# Tuning a minibinder against a clostridial phosphoesterase

The target was a phosphoesterase from Clostridia.

Target sequence: MIKIGILSDSHGKDENIRKFVCEIEKKNIDLIFHLGDLKSDCEIIKKYTNKKIYSVLGNCDYMSSGNMDLLLNIEGIKFFLTHGHKYGVKYSLNNIYYKAKELNADVVLFGHTHSPFIIKEKDLEIINPGSLSFPRGKLGKSYAVITVNGNAFESFLYEI

Starting binder: SKEKDKMLKKFEKQFVAMVKDGLPLEELVDFAESMVMYVLNDVDMKVVDKVAAEAKKLVRKMMKNKEDPKDAFAKVKKKIKKALANQ

Backbone model:
Amino acid sequence: MIKIGILSDSHGKDENIRKFVCEIEKKNIDLIFHLGDLKSDCEIIKKYTNKKIYSVLGNCDYMSSGNMDLLLNIEGIKFFLTHGHKYGVKYSLNNIYYKAKELNADVVLFGHTHSPFIIKEKDLEIINPGSLSFPRGKLGKSYAVITVNGNAFESFLYEI
Amino acid sequence: SKEKDKMLKKFEKQFVAMVKDGLPLEELVDFAESMVMYVLNDVDMKVVDKVAAEAKKLVRKMMKNKEDPKDAFAKVKKKIKKALANQ
């Protein structure tokens, strides 16, 4: 069993990142996905934990080194990580959906909208963890957790 | 503060590069909002939202009027510094 902690749009707010790390320690999270804005917040996370971090560039990371998108295979589950801004996620999920299908992803994880949700569309789960710092949904400041066990997974949203 | 001035210099370079590279208006608008949230991450959220809305309007006006991106950024920076001074 592998547990994944997922955050996005943390915008340099150290206190919220520290609270996130406290939450993932309580949940025995094995690794972290940071979905951008800002990738440099991974350095803040590293102050509080040694857990492995996978990150993608957000819209405020324009001239930064790193990955715009990642495709990861964890226990046979394919994760497509993106900030989402280049796919127009504020206007429609169509482009990100078709990109995820092209990549044969099981899960697409994106941020940018600060609006948390989990939607299952046939063989694809579409997840936004929301914003750790500037929420635009009713959940408040939020993150996600995915538990992978064998070739199965479960996804959860949490408020911090 | 000296740290926030360094942040703003970095973001100015990014913004100017985005305009130079011909990125769509909505990406420029989104950048301005996200940058305001980052620089003002220790300011009351209602104030941050107001400054972000003003920044987005300034970026839209810049594109409509074909303003120099450095001049548009200077206007946004002024709004940010005013918000920091009122803490």
């Amino acid at each position: 069993m592998i547990k994944i902690g997922i955050l996005s749009d943390s915008h340099g707010k150290d206190e919220n990142i520290r609270k996130f790390v406290c939450e993932i320690e309580k949940k025995n999270i094995d690794l972290i996905f940071h979905l951008g804005d800002l990738k440099s917040d991974c350095e803040i996370i590293k102050k509080y934990t040694n857990k492995k971090i996978y990150s993608v560039l957000g819209n405020c990371d324009y001239m930064s080194s790193g990955n715009m998108d990642l495709l990861l295979n964890i226990e046979g589950i394919k994760f497509f990580l993106t900030h989402g801004h280049k796919y127009g996620v504020k206007y429609s999920l169509n482009n990100i959906y078709y990109k995820a299908k092209e990549l044969n992803a099981d899960v697409v994880l994106f941020g940018h909208t600060h609006s948390p949700f989990i939607i299952k569309e046939k063989d694809l789960e579409i997840i936004n963890p929301g914003s750790l710092s500037f929420p635009r949904g009713k959940l408040g400041k939020s993150y996600a957790v995915i538990t992978v066990n064998g070739n199965a997974f479960e996804s959860f949203l949490y408020e911090i | 503060s000296k740290e926030k001035d360094k942040m703003l210099k970095k973001f100015e370079k990014q913004f100017v590069a985005m305009v130079k590279d011909g990125l769509p208006l909505e990406e420029l608008v989104d950048f301005a909002e996200s940058m305001v949230m980052y620089v003002l991450n220790d300011v009351d959220m209602k104030v941050v939202d107001k400054v972000a809305a003003e920044a987005k309007k300034l970026v839209r006006k810049m594109m409509k009027n074909k303003e120099d991106p450095k001049d548009a950024f200077a206007k946004v920076k002024k709004k940010i510094k005013k918000a920091l001074a009122n803490q």

Every structure and effect reported here came from computational prediction, and none was measured.

## Round 1: L23A and E26Q

Predicted engagement of the target by the L23A/E26Q variant waned sharply, so the starting design remained the incumbent. Binder L23, in the loop after helix 1, had rested against target Y62, a contact that alanine lost. On binder helix 2, Q26 kept the packing and hydrogen bond that glutamate had made with target Y91. The missing leucine was therefore the likelier cause.

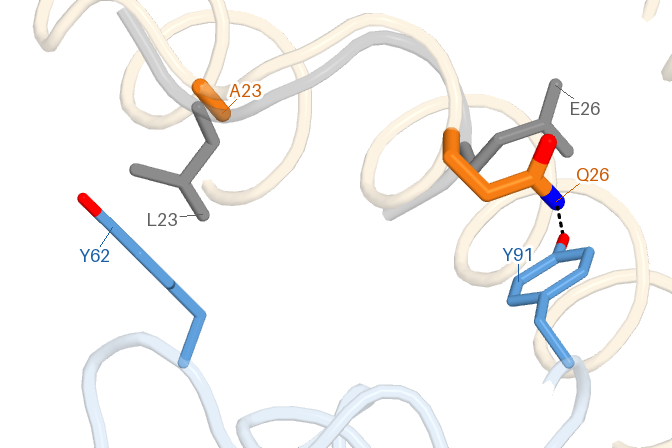
L23A and E26Q beside target Y62 and Y91, with old side chains in gray, new ones in orange and target residues in blue. Here and below, any dashes link polar atoms that lie close in one sampled model; some don't hold up in repeat predictions, and the text doesn't count them.

## Round 2: S34D and M45E

The modelled interaction made by the S34D/M45E variant gained strength over the incumbent, and both substitutions were carried forward. On helix 2, D34 retained serine's hydrogen bonds to target H11 and N59 and packed against H11 instead of C60, although its charge lay close to that of target D37. On helix 3, E45 only grazed target F134, where methionine had packed. These contacts did not readily explain the gain.

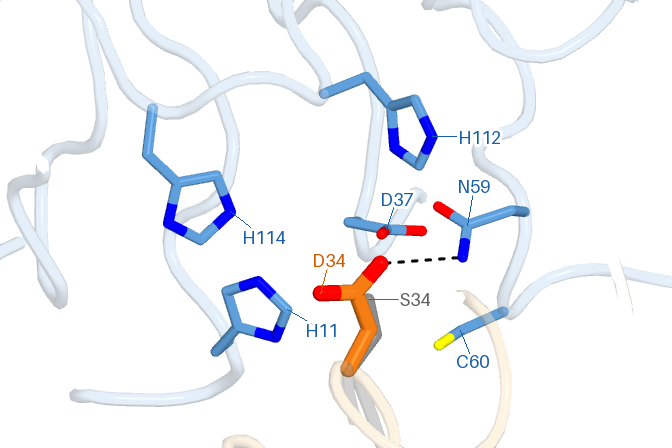
S34D among target H11, D37, N59 and C60.

## Round 3: Q14S and M63K

For predicted binding to the target, Q14S with M63K was essentially inconsequential, and neither was kept. On helix 1, serine reproduced glutamine's hydrogen bond to the backbone of target Y62, suggesting that a short polar side chain sufficed. Binder position 63, on helix 3, made no lasting target contact as either methionine or lysine.

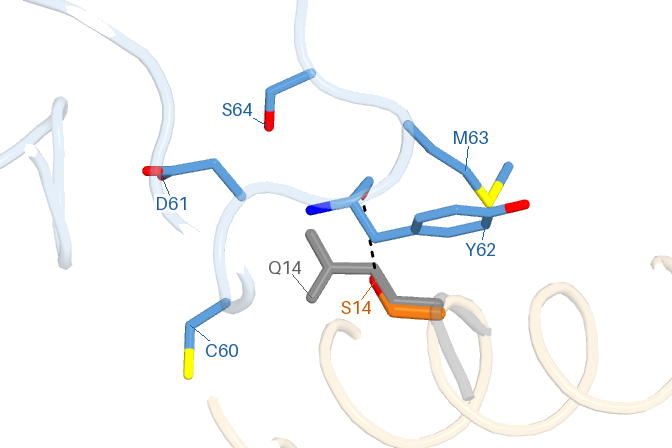
Q14S beside the target segment from C60 to S64.

## Round 4: E26F

Computed engagement of the target by the E26F variant intensified, making it the incumbent. Glutamate had packed against target Y91 alone, whereas phenylalanine also reached K86 and G88. An aromatic ring plausibly covered this surface better than a carboxylate. The binder also shifted, gaining a hydrogen bond from its D30 to target Y91 while losing the D30 salt bridge to target K90.

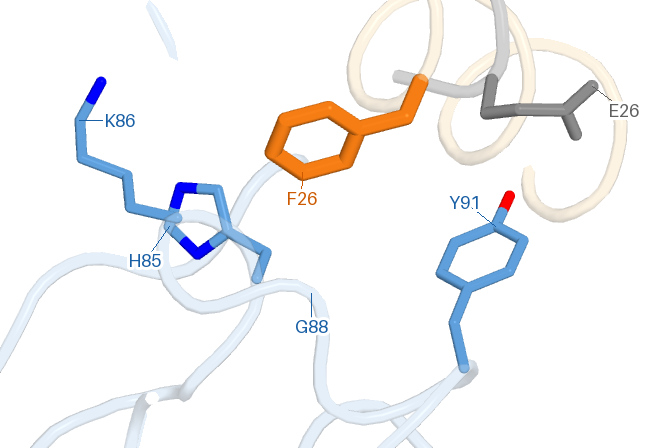
E26F beside target K86, G88 and Y91.

## Round 5: F26W

The predicted interaction made by the F26W variant lost much strength against the incumbent. Tryptophan kept contact with target Y91 but not K86 or G88, and binder D30 also stopped packing against Y91. Recovery of the D30 salt bridge to target K90 did not compensate. The larger indole apparently could not settle where the phenyl ring had, and F26 stayed.

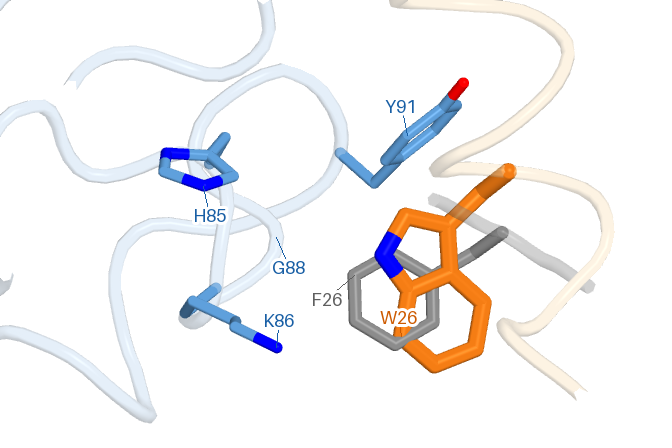
F26W near target K86, G88 and Y91.

## Round 6: F26Y

For binding to the target, F26Y was predicted to be harmful, and it was dropped. Tyrosine still lay against target G88 and Y91, but met K86 through a hydrogen bond to its backbone in place of packing. A hydroxyl must shed water to enter an interface, and the new bond may not have repaid that cost.

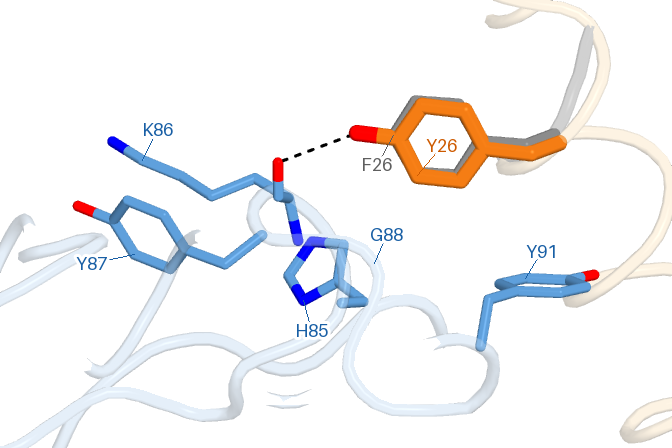
F26Y alongside target K86, Y87, G88 and Y91.

## Round 7: Q14Y and M18K

Modelled engagement by the Q14Y/M18K variant waned greatly, leaving the incumbent in place. Y14 leaned on target Y62 but forfeited glutamine's hydrogen bonds to the backbone of target C60 and Y62. A turn along helix 1, lysine lost methionine's packing against Y62. The binder moved, and its A17 and D21 lost contacts with that tyrosine too. Either substitution could have disturbed the cluster around the ring.

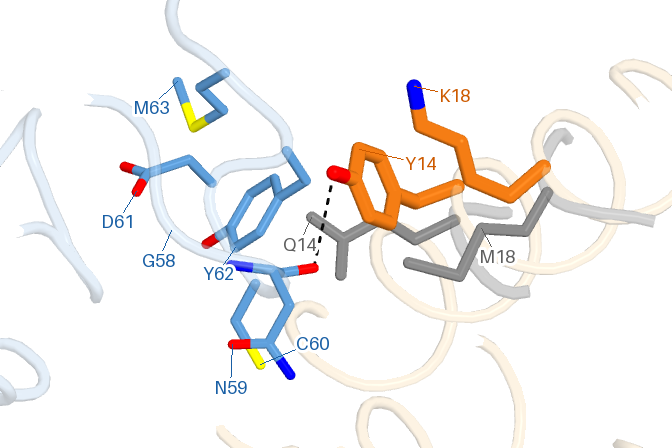
Q14Y and M18K beside the target segment from G58 to M63.

## Round 8: M18Y and D34Y

The computed interaction made by the M18Y/D34Y variant was far weaker than the incumbent's, and the pair was discarded. Binder M18 had packed against target Y62, while D34 had bonded to target N59 and paired with K90. The variant could not be placed reliably, so its contacts were unknown. Crowding by either bulky ring was a possible explanation.

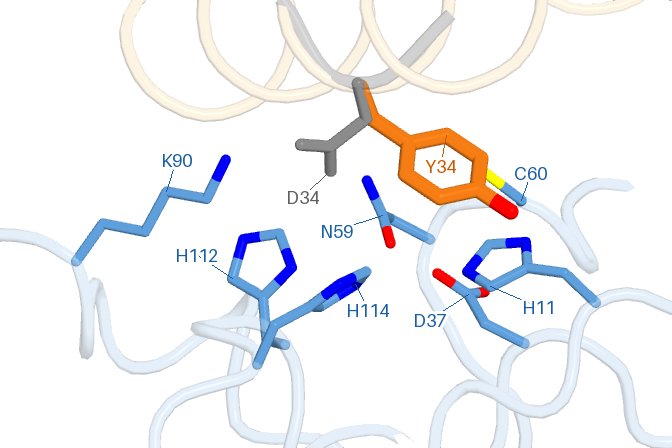
D34Y, with the variant laid onto the earlier design's pose, among target H11, D37, N59 and K90.

## Round 9: F26E and D34S

For predicted binding, F26E with D34S made little difference, and the incumbent stood. Both restored starting residues. In a shifted pose, E26 hydrogen-bonded to target Y91, S34 to target H11, D37 and N59, and salt bridges returned at target K90 and R136.

This variant differed from the starting design only by M45E, yet roughly matched the incumbent. That hinted at a contribution from E45, though its contacts offered no reason, and cautioned against crediting D34 for round 2.

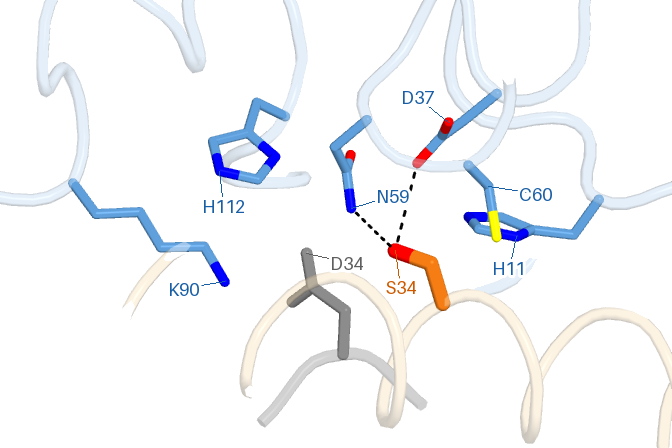
D34S among target H11, D37, N59 and C60.

## Round 10: A17D and E45I

Predicted engagement by the A17D/E45I variant fell steeply, and neither substitution survived. On helix 1, A17 had nestled against target Y62 and M63, while binder E45 had no persistent partner. No dependable arrangement emerged for the variant. A charge in alanine's snug site was a plausible liability, but its effect could not be separated from that of E45I.

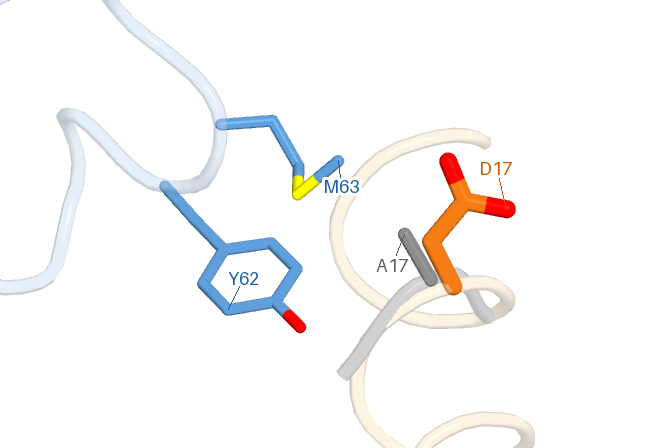
A17D beside target Y62 and M63.

## Round 11: F26S

The modelled interaction made by the F26S variant lost strength against the incumbent, which was retained. Serine touched target Y91 but no longer reached K86 or G88. As the binder shifted, its D30 exchanged contacts with target Y91 for a salt bridge to K90. Serine probably offered too little surface to replace the ring.

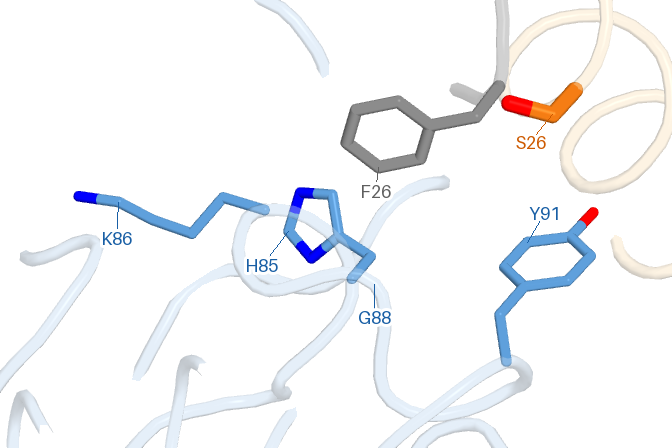
F26S near target K86, G88 and Y91.

## Round 12: A17E and D34N

For computed binding, A17E with D34N was very harmful, and both were rejected. N34 hydrogen-bonded to target D37, N59, K90 and H112, removing the like-charge pairing with D37 but also the salt bridge to K90. E17 still lay against target Y62 and M63, although binder D21 lost its packing on Y62. As in round 10, an acid at position 17 was a suspect that had not been tested alone.

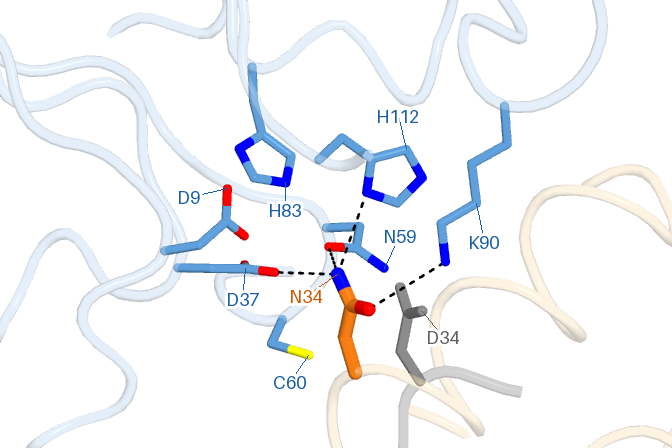
D34N among target D37, N59, K90 and H112.

## Round 13: L23Y

Engagement by the L23Y variant waned markedly in the prediction, so leucine stayed. Tyrosine still contacted target Y62, but neighboring contacts suffered: binder Q14 lost its bond to the backbone of target C60, A17 left target M63, and D21 stopped packing against Y62. The larger ring seemed to unsettle helix 1 from this target loop.

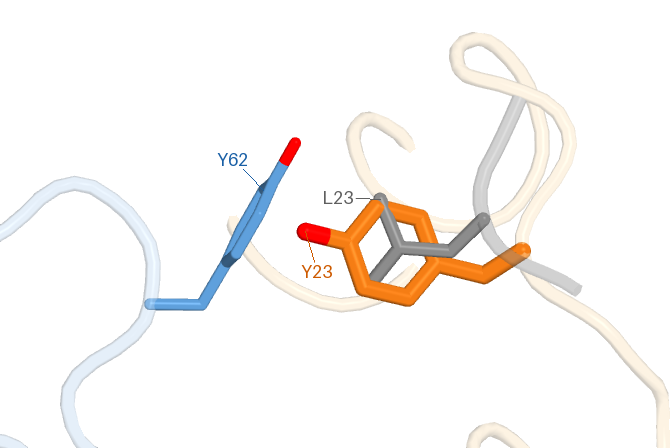
L23Y beside target Y62.

## Round 14: L23F and F31V

The predicted interaction made by the L23F/F31V variant lost considerable strength, and the incumbent remained. F23 kept contact with target Y62, while on helix 2, V31 touched target N59 instead of C60. The binder moved, losing the same A17 and D21 packing as in round 13. That echo suggested an aromatic residue fitted position 23 poorly, although removing the F31 ring may also have mattered.

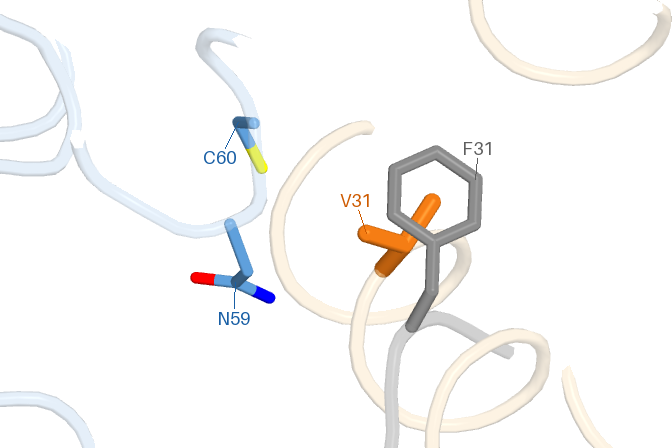
F31V beside target N59 and C60.

## Round 15: Q14S and F26S

For modelled binding, Q14S with F26S was harmful, and the pair was set aside. S14 bonded to the backbone of target Y62 but not C60, and S26 reached only target Y91. The outcome and accompanying shift resembled those of F26S alone, which implied that Q14S added little penalty.

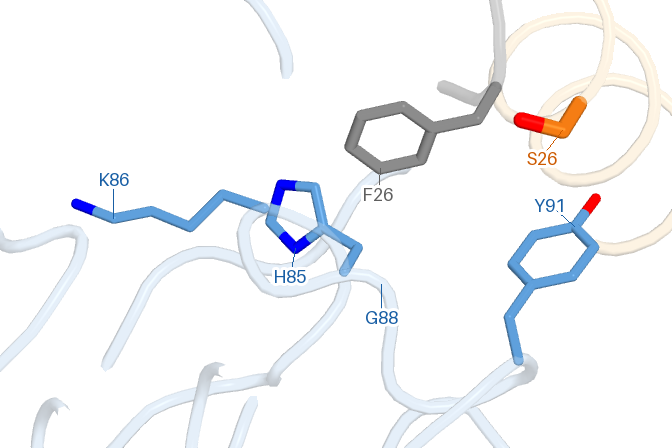
F26S alongside target H85, K86, G88 and Y91.

## Round 16: D21A and D30S

Computed engagement by the D21A/D30S variant dropped sharply, so both aspartates stayed. At the end of helix 1, alanine could not supply the D21 hydrogen bond to target Y62 and scarcely reached it. On helix 2, S30 bonded to target K90 but surrendered the packing and hydrogen bonds of D30 with target Y91 and H112. Either loss could have accounted for the decline.

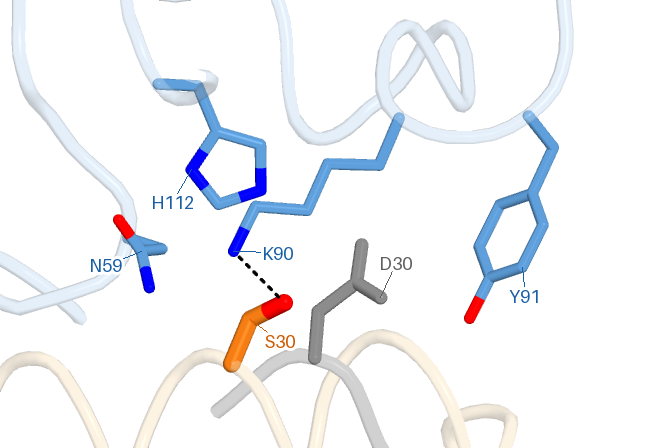
D30S among target N59, K90, Y91 and H112.

## Round 17: L23E

The interaction made by the L23E variant was predicted to be far weaker than the incumbent's, and it was not adopted. Leucine had offered a nonpolar surface to target Y62, but the variant's placement was too uncertain to assign new contacts. A carboxylate, which favors water, was presumably a poor replacement for that surface.

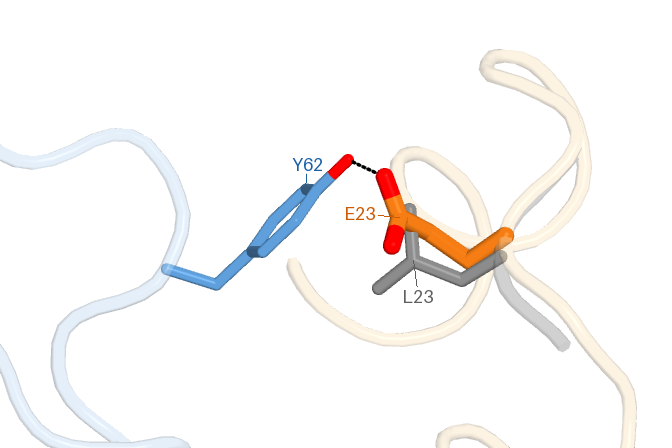
L23E beside target Y62.

## Round 18: Q14S and Y38S

For predicted binding, Q14S with Y38S was beneficial, and both entered the incumbent. On helix 2, Y38 had packed against target H11 and F134, whereas serine hydrogen-bonded to H11. Binder D34 regained its packing and backbone hydrogen bond with H11, and D30 traded its bond to target Y91 for a salt bridge to K90. S14 still held the backbone of target Y62.

Because Q14S had seemed nearly neutral in rounds 3 and 15, Y38S was the likelier contributor, though it was never tested alone. The smaller residue may have let helix 2 sit better against target H11.

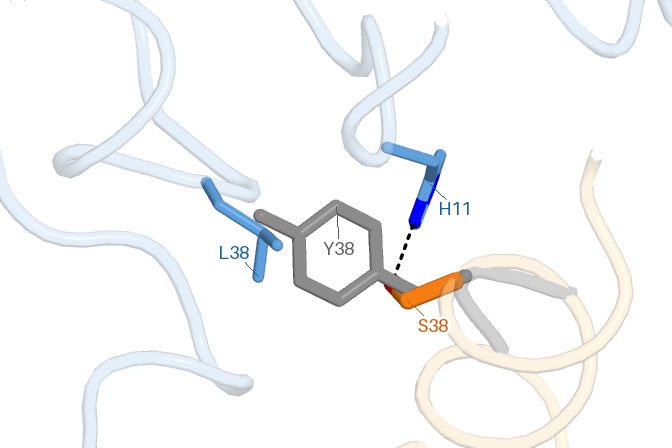
Y38S, with the earlier binder laid onto the variant's pose, beside target H11 and L38.

## The resulting design and its lessons

The round 18 variant was the best overall, carrying Q14S, E26F, S34D, Y38S and M45E. Its interface was modelled with confidence, and its predicted binding was far better than that of the starting design.

Final binder: SKEKDKMLKKFEKSFVAMVKDGLPLFELVDFAEDMVMSVLNDVDEKVVDKVAAEAKKLVRKMMKNKEDPKDAFAKVKKKIKKALANQ

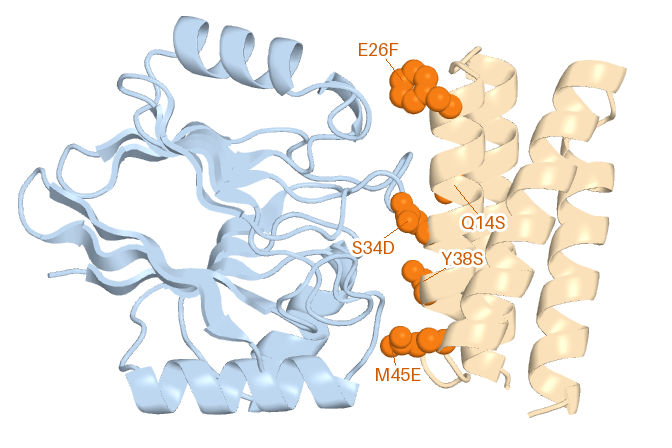
The whole final complex, with the target in pale blue, the binder in pale orange and side chains that differ from the start as orange spheres.

The predictions favored a close, largely nonpolar fit around target Y62, built from binder A17, M18 and L23 and edged by hydrogen bonds from S14 and D21. The evidence was clearest for leucine at 23, where either tyrosine or glutamate alone was very costly. Acids at 17, lysine or tyrosine at 18, and alanine at 21 also appeared worth avoiding, although each was tested only in a pair.

Beside target Y91, the predictions preferred phenylalanine at binder position 26. Tryptophan, tyrosine and serine all did worse, and glutamate kept pace only alongside S34. They also favored retaining binder D30 against target K90 and H112, and F31 against target C60, again on the evidence of paired substitutions.

Around target H11 and N59, the favored designs carried small polar residues: aspartate or serine at binder position 34 and serine at 38, with M37 packing nearby. They also carried glutamate at 45, whose role remained unexplained. Across the interface, a larger ring or an extra hydrogen bond was no assurance of better predicted binding, particularly where it displaced existing packing.